The target, a bacterial SCP orthologue domain-containing protein from Actinomycetes: MSNRRRIKVEAGRRALNDWRATDAPDRTTLATAVRYSLEELATRAPGNTVEVRVPPFGVTQCIAGPTHTRGTPPNVVETDADTWLALVTGALTWAQAVDAARVSATGTRSDLGEHLPLWP

The starting antibody Fv: VH: EVKLVESGGGLVKPGGSLKLSCAASGFTFDLYTMSWVRQTPEKRLEWVVSIEVDGKKNYLDSVKGRFTVSRDNARNILYLQMTSLRSEDTAMYFCARTNIRGSPGPFGMKVWGAGTSVTVSS VL: DVLMTQTPLSLPVSLGDQASISCRSSQTLLDSNGNNYLDWFLQKPGQSPKLLIYKASNRASGVPDRFSGSGSGTDFTLKISRVEAEDLGVYYCFQSLHVPYTFGGGTKLEIK

Structure prediction before any mutation:
């Protein structure tokens, strides 16, 4: 996964606003919003400690931390687009998403609560 | 295909009880503030209650203690349990959803059901 | 409770006219972040309310650009630049800043 910013700020913010305000956003809107927010997370919290997956739209690595030790489980967060976008915009807190089983978070360092939301 | 369908209205005597349901489909139900809004026979619109994403509830003062809102996010159903019904509760009851996800309160109520009628009469 | 006063109560128009509807609140609807929590709805006979404007000036999806909302604080206006037959009905303003949230009493837009 690249740390490069490929989505312009204006396009990314428009996709987030459209997702927030559209009953059933189209695939292009979801893809742009997810990828933009994953790029933003990786920019704000650079590192390779946690992998965040939002299939089918994207994946990133983020968060600084100890070098992975052989034999320890990887830190993975996986969720769907609506849940991910709700987390990054503050429509849903990390605790709410975990309690509702909307997020799969495995590994000892897979709690994203300190890094979310990105845009309250 | 975003849809809200209310049910459970009817004729009831003062002091009686009814439970209204609002079945939701076509959207991610648990990400939206949901509300009950009623329209009196005089055509006045009254906001009754809202329940936010985090479970925060606000009620119209005159129904507080008598009405209870709840939501079943697994089944996508909004409920309104009404007790100690009074003649002034007679209205068409609408279920409404905000236009944006995660709104604080019911601003921008974009999606409405067709309503269910409640008549409280001796 | 926040009193929402709409004027006029009835607004007779000819098709193609500009129409202007006022809503005044007894308390400010402007929050500390600069948002005005004032919405406009249109209700046609036998139908549910339809959202036109939210947060004073934002058109809801699918609402024609002949509708515009303006105002801040306690004074708000809905304007229709060229009234069409489909615009006839009762218009309500709604505030969602102060519990209990309250609607205005309605303004009937009707043909002269």
């Amino acid at each position: 996964m690249s740390n490069r910013r490929r989505i312009k700020v204006e396009a990314g913010r428009r996709a987030l606003n459209d997702w927030r305000a559209t009953d059933a956003p189209d695939r292009t809107t979801l893809a742009t919003a997810v990828r933009y927010s994953l790029e933003e997370l990786a920019t704000r919290a650079p590192g390779n400690t946690v992998e965040v997956r939002v299939p089918p739209f994207g994946v990133t690595q983020c968060i600084a931390g100890p070098t992975h030790t052989r034999g320890t489980p990887p830190n993975v967060v996986e969720t769907d687009a609506d849940t991910w976008l709700a987390l990054v915009t503050g429509a849903l807190t990390w605790a709410q998403a975990v309690d509702a089983a909307r997020v799969s978070a495995t590994g000892t360092r897979s709690d994203l609560g300190e890094h979310l939301p990105l845009w309250p | 295909e975003v849809k809200l369908v209310e049910s459970g209205g009817g004729l009831v005597k003062p002091g009686g009880s009814l439970k209204l349901s609002c079945a939701a489909s076509g959207f991610t139900f648990d990400l939206y503030t949901m509300s009950w809004v009623r329209q009196t026979p005089e055509k006045r619109l009254e906001w009754v209650v809202s329940i936010e994403v985090d479970g925060k509830k606000n009620y119209l003062d005159s129904v507080k203690g008598r009405f209870t809102v709840s939501r079943d996010n697994a089944r996508n159903i909004l409920y309104l349990q009404m007790t100690s019904l009074r003649s002034e509760d007679t209205a068409m009851y609408f279920c409404a959803r905000t236009n944006i996800r995660g709104s604080p309160g019911p601003f921008g109520m974009k999606v409405w059901g067709a309503g269910t009628s409640v008549t409280v009469s001796s | 409770d926040v009193l929402m006063t709409q004027t006029p109560l009835s607004l007779p128009v000819s098709l193609g006219d500009q129409a202007s509807i006022s809503c005044r609140s007894s308390q400010t609807l402007l929050d500390s972040n600069g948002n005005n929590y004032l919405d406009w709805f249109l209700q046609k006979p036998g139908q549910s309310p339809k959202l036109l404007i939210y947060k004073a000036s934002n058109r809801a999806s699918g609402v024609p650009d002949r509708f515009s909302g303006s105002g801040s604080g306690t004074d708000f206006t809905l304007k229709i630049s060229r009234v069409e037959a489909e615009d006839l009905g009762v218009y309500y303003c709604f505030q969602s800043l102060h519990v209990p949230y309250t609607f205005g009493g309605g303004t009937k837009l009707e043909i002269k």

Antibody residues are marked HC (heavy chain) or LC (light chain), and numbering is sequential along each chain. All structures and binding outcomes here were computed rather than measured.

The site offered exposed backbone around target W19 to T22, acidic D23 and D82, a hydrophobic patch at A86 and L92, and basic R102. In the starting model, CDR-H3 met the stretch from W19 to D23, while CDR-H1 lay across D82, L92 and R102. The LC made no notable contact. Each candidate was compared with its parent, the best design up to that point.

## Candidate 1: HC I100Q+R101F

HC I100 rested against target R20 and A21. HC R101 lay against target W19, hydrogen-bonded to the backbone of W19, R20 and T22, and paired with D82. The double mutation was predicted to diminish binding and was dropped. No reliable pose emerged. Phenylalanine cannot donate side-chain hydrogen bonds, but either mutation could have been responsible.

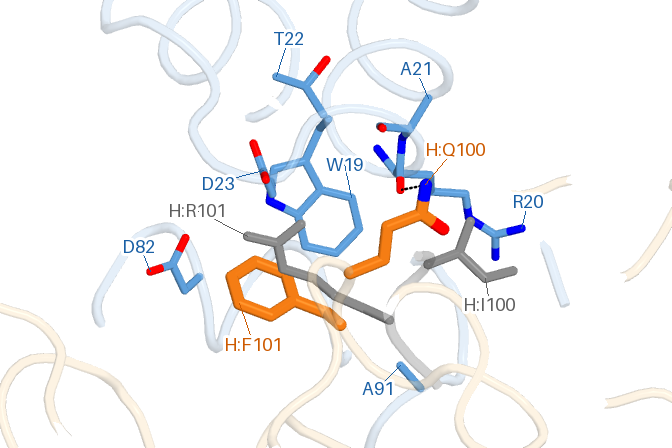
HC I100Q+R101F near target W19 to D23 and D82, with old side chains gray, new ones orange and target residues blue. In every panel, a dashed line is a polar contact in that particular model; the text counts only contacts that most of the models share.

## Candidate 2: HC T28D

HC T28, in CDR-H1, hydrogen-bonded to target D82. The calculation favored aspartate, and this became the parent. HC D28 formed a salt bridge with target R102, and the HC V53 backbone gained a hydrogen bond to target Q96. These apparently outweighed the like charge of nearby D82 and the lost salt bridges from HC R101 to target D82 and HC K110 to target D23.

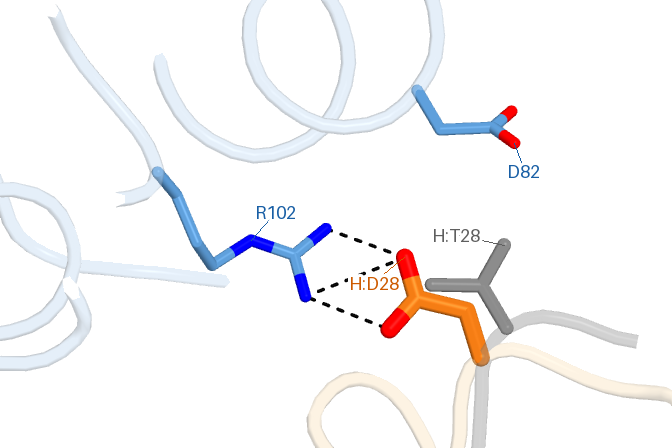
HC T28D with target D82 and R102.

## Candidate 3: HC D28N

HC D28 paired with target R102 while sitting close to D82. Its neutral amide counterpart was predicted to weaken binding greatly, so aspartate stayed. The complex could not be modelled with confidence. Since asparagine is nearly the same size, the charge probably mattered.

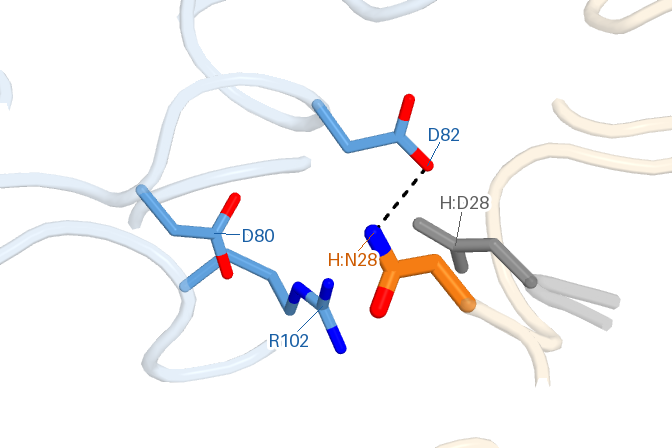
HC D28N with target D80, D82 and R102.

## Candidate 4: HC R97E

HC R97, at the base of CDR-H3, formed a salt bridge with target D23. Reversing its charge brought a large predicted loss, and the parent stood. No dependable pose was found, but replacing an ion pair with facing carboxylates would be expected to cause repulsion.

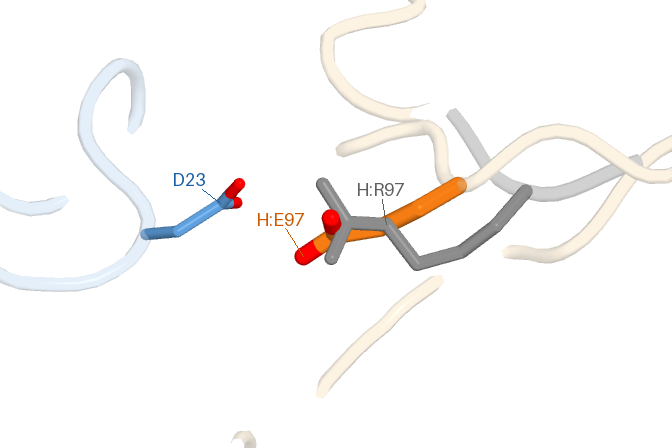
HC R97E with target D23.

## Candidate 5: HC R101H

In this parent, the HC R101 side chain lay against target W19 and hydrogen-bonded to the backbone of W19, T22 and D23. Histidine was strongly disfavored by the calculation and was not kept. Its placement was uncertain; being shorter and mostly neutral, it was probably a poor partner for those carbonyls.

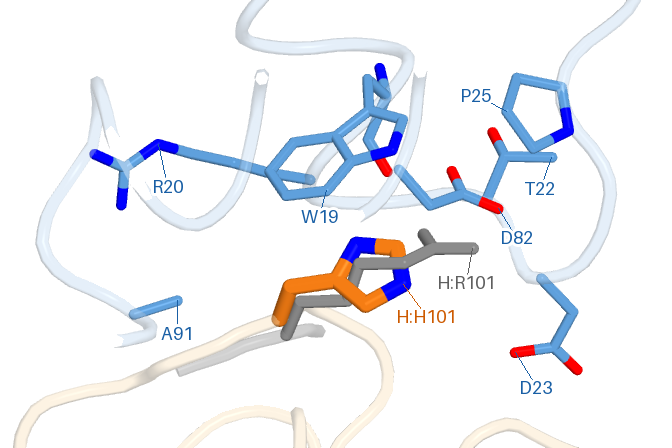
HC R101H with target W19, R20, T22 and D23.

## Candidate 6: HC D28E

This mutation added a methylene to HC D28, the partner of target R102. It was predicted to be highly deleterious and was discarded. There was no trustworthy pose to inspect, but the result suggested that length mattered here as well as charge.

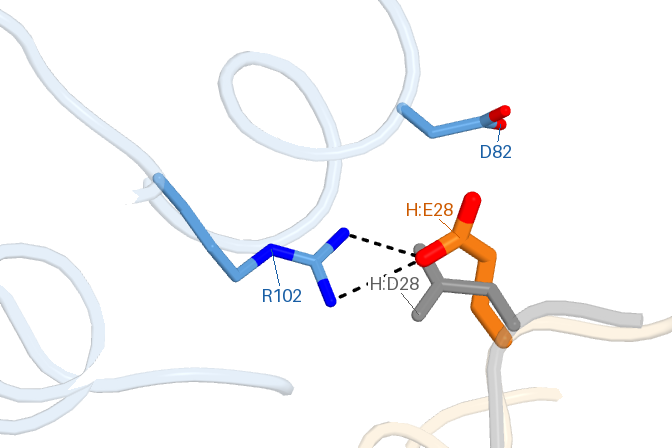
HC D28E with target D82 and R102.

## Candidate 7: HC R101T

Threonine replaced the arginine that reached the backbone of target W19, T22 and D23. Binding was predicted to diminish sharply, leaving the parent unchanged. The model settled on no clear arrangement, though a short, uncharged side chain presumably could not span that distance.

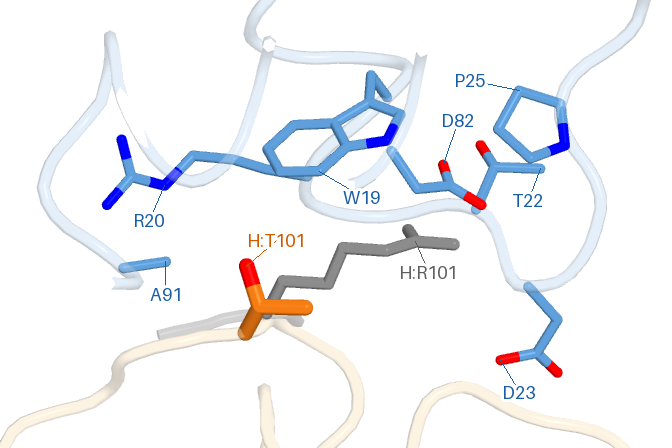
HC R101T laid onto the parent's pose, with target W19, R20, T22 and D23.

## Candidate 8: HC D28R+Y32L

HC D28 paired with target R102, whereas HC Y32 only grazed target D23. Changing both gave a large predicted loss, and neither mutation was retained. The binding geometry was unresolved. An arginine facing R102 was a plausible cause, although the leucine may have contributed.

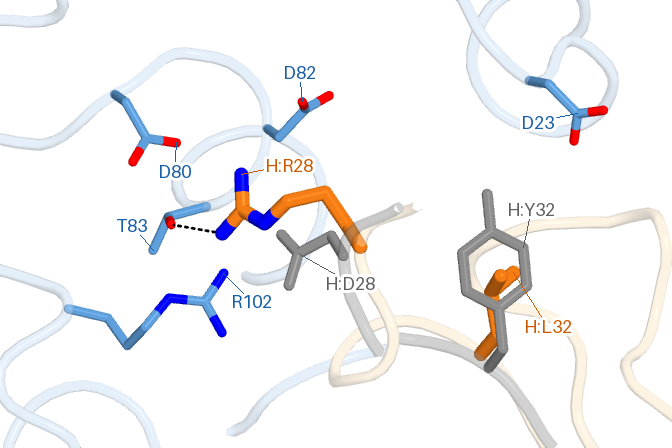
HC D28R+Y32L with target D23, D82 and R102.

## Candidate 9: HC R101K

Lysine took the place of HC R101, which met target W19 and the neighboring backbone. It was predicted to boost binding and was carried forward. HC K101 gave up the hydrogen bond to target D23, kept those to W19, R20 and T22, and added packing and further hydrogen bonding with R20. Unlike the earlier replacements, lysine remained a long cationic donor, and its compact tip may have fitted the carbonyls better than arginine's.

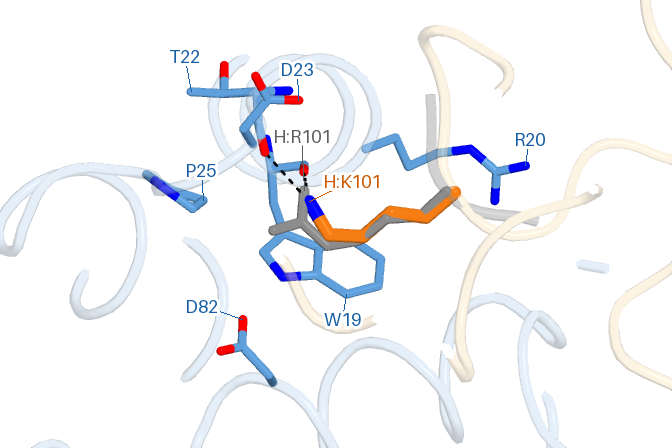
HC R101K with target W19, R20, T22 and D23.

## Candidate 10: HC D30I+R97K

Both old residues made salt bridges, HC D30 with target R102 and HC R97 with target D23. The pair of mutations was predicted to be beneficial and entered the parent. HC I30 nestled against target L92 and R102, while HC K97 preserved the D23 bridge. Nearby, HC L31 reached target W19, and HC Y32 hydrogen-bonded to D23. With HC D28 already pairing with R102, position 30 may have been better spent on hydrophobic contact, though neither mutation was tested alone.

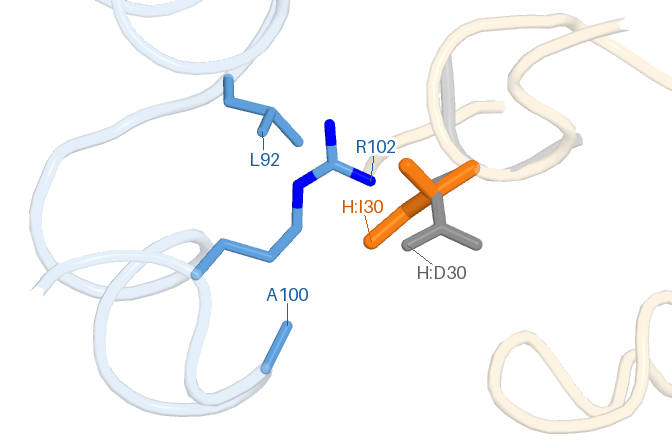
HC D30I with target L92, A100 and R102.

## Candidate 11: HC L31V+D54H

HC L31 contacted target W19, A86 and L92, and HC D54, in CDR-H2, scarcely reached target Q96. Together the mutations gave a predicted gain, and both were kept. HC V31 sat against target A91 and L92. HC H54 lay along target A91, L92 and T93, hydrogen-bonding to Q96 and the G90 backbone. HC D28 also no longer sat close to target D82. Fuller coverage of the G90 to T93 loop probably helped, but the credit could not be divided.

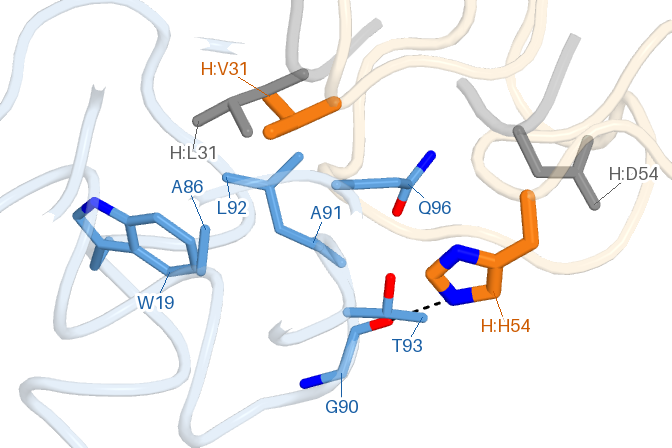
HC L31V+D54H with target W19, A86, G90 to T93 and Q96.

## Candidate 12: HC V53Y+K101R

HC V53 touched target A91, with its backbone bonded to Q96, and HC K101 held target W19, R20 and T22. The calculation disfavored this combination, so the parent stayed. HC R101 regained the target D23 backbone, and HC I100 met target R20. HC Y53 kept A91 but lost the Q96 bond, while HC V31 and H54 lost contact with target L92, and H54 with G90. The bulky tyrosine may have pushed its neighbors off that loop, though the arginine could also have carried a cost.

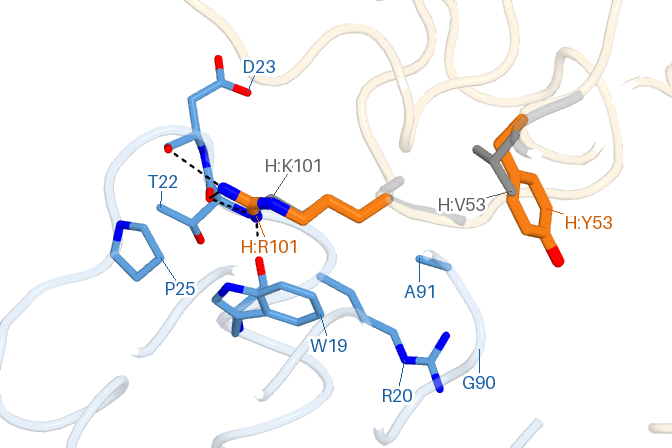
HC V53Y+K101R with target W19, R20, D23, G90 and A91.

## Candidate 13: HC Y32F+T98I

HC Y32 hydrogen-bonded to target D23, and HC T98 had no persistent target contact. The change was predicted to be about neutral and was not adopted. HC F32 merely brushed D23, and HC I98 still made no steady contact. The tyrosine hydroxyl thus seemed to add little, unless the isoleucine offset its loss.

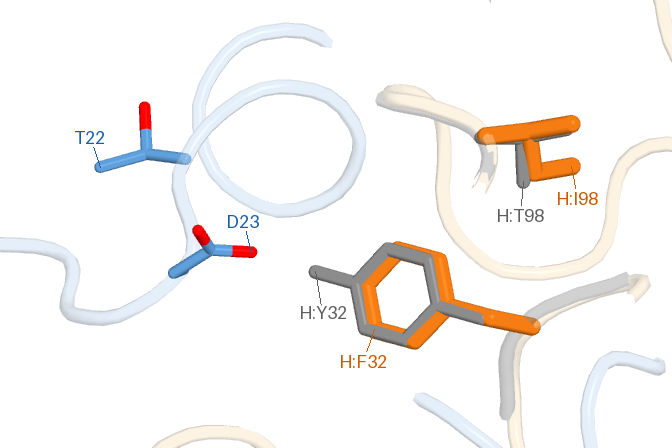
HC Y32F+T98I with target T22 and D23.

## Candidate 14: HC K101R

HC K101, engaged with target W19, R20 and T22, was this time mutated alone. Arginine was predicted to weaken binding, so lysine remained. HC R101 kept those contacts and added a bond to the target D23 backbone, and HC I100 gained packing against R20. The contacts did not explain the loss, but it agreed with candidate 9.

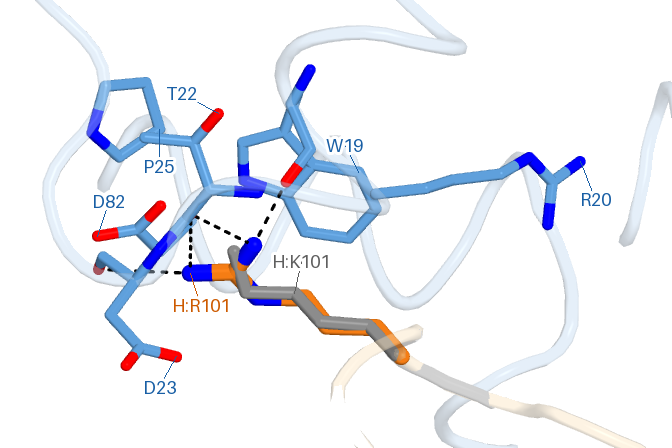
HC K101R with target W19, R20, T22 and D23.

## Candidate 15: HC D28E+N99R

HC D28 paired with target R102, and HC N99 lightly touched target R20 and A21. A large predicted loss followed, and both mutations were dropped. HC E28 kept the salt bridge but pressed against acidic target D82. HC R99 made only glancing contacts, and HC K110 regained its bridge to target D23. Repulsion from D82 would also fit candidate 6, where glutamate alone was strongly disfavored, although the arginine may have added to the loss.

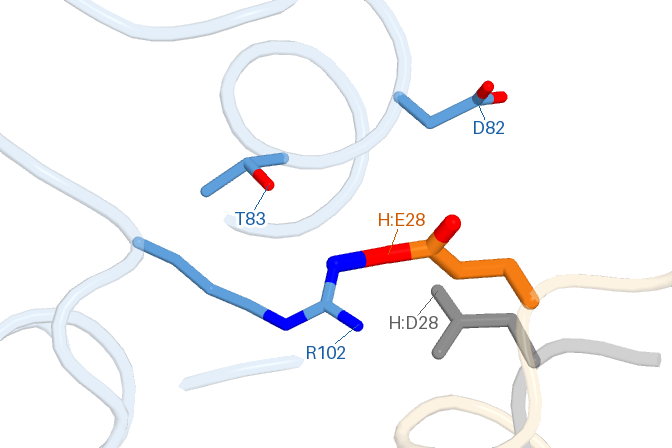
HC D28E with target D82, T83 and R102.

## The final design

Candidate 11 was the best overall. It carried HC T28D+D30I+L31V+D54H+R97K+R101K with an unchanged LC, and was predicted to bind far better than the start, with a confidently modelled interface.

Its sequence: VH: EVKLVESGGGLVKPGGSLKLSCAASGFDFIVYTMSWVRQTPEKRLEWVVSIEVHGKKNYLDSVKGRFTVSRDNARNILYLQMTSLRSEDTAMYFCAKTNIKGSPGPFGMKVWGAGTSVTVSS VL: DVLMTQTPLSLPVSLGDQASISCRSSQTLLDSNGNNYLDWFLQKPGQSPKLLIYKASNRASGVPDRFSGSGSGTDFTLKISRVEAEDLGVYYCFQSLHVPYTFGGGTKLEIK

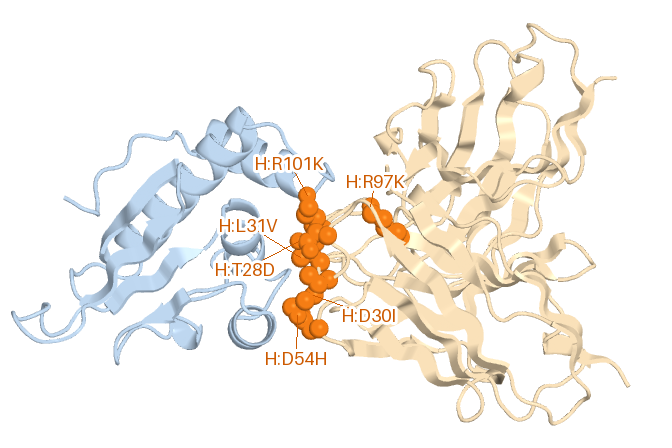
The final complex, with the target pale blue, the antibody pale orange and side chains that differ from the start as orange spheres.

## What the predictions favored

The predictions favored charged residues of particular lengths: aspartate at HC 28 for target R102, a cation at HC 97 for target D23, and lysine, ahead of arginine, at HC 101 for the target backbone around W19 to T22. Against the target's G90 to T93 loop, the favored combinations placed aliphatic side chains at HC 30, 31 and 53, and a histidine able both to pack and to hydrogen-bond at HC 54.

The calculations argued against asparagine or a longer acid at HC 28, an acid at HC 97, and short or neutral residues at HC 101. Arginine at HC 28 or 99 and tyrosine at HC 53 were also suspect, though each was seen only alongside another mutation.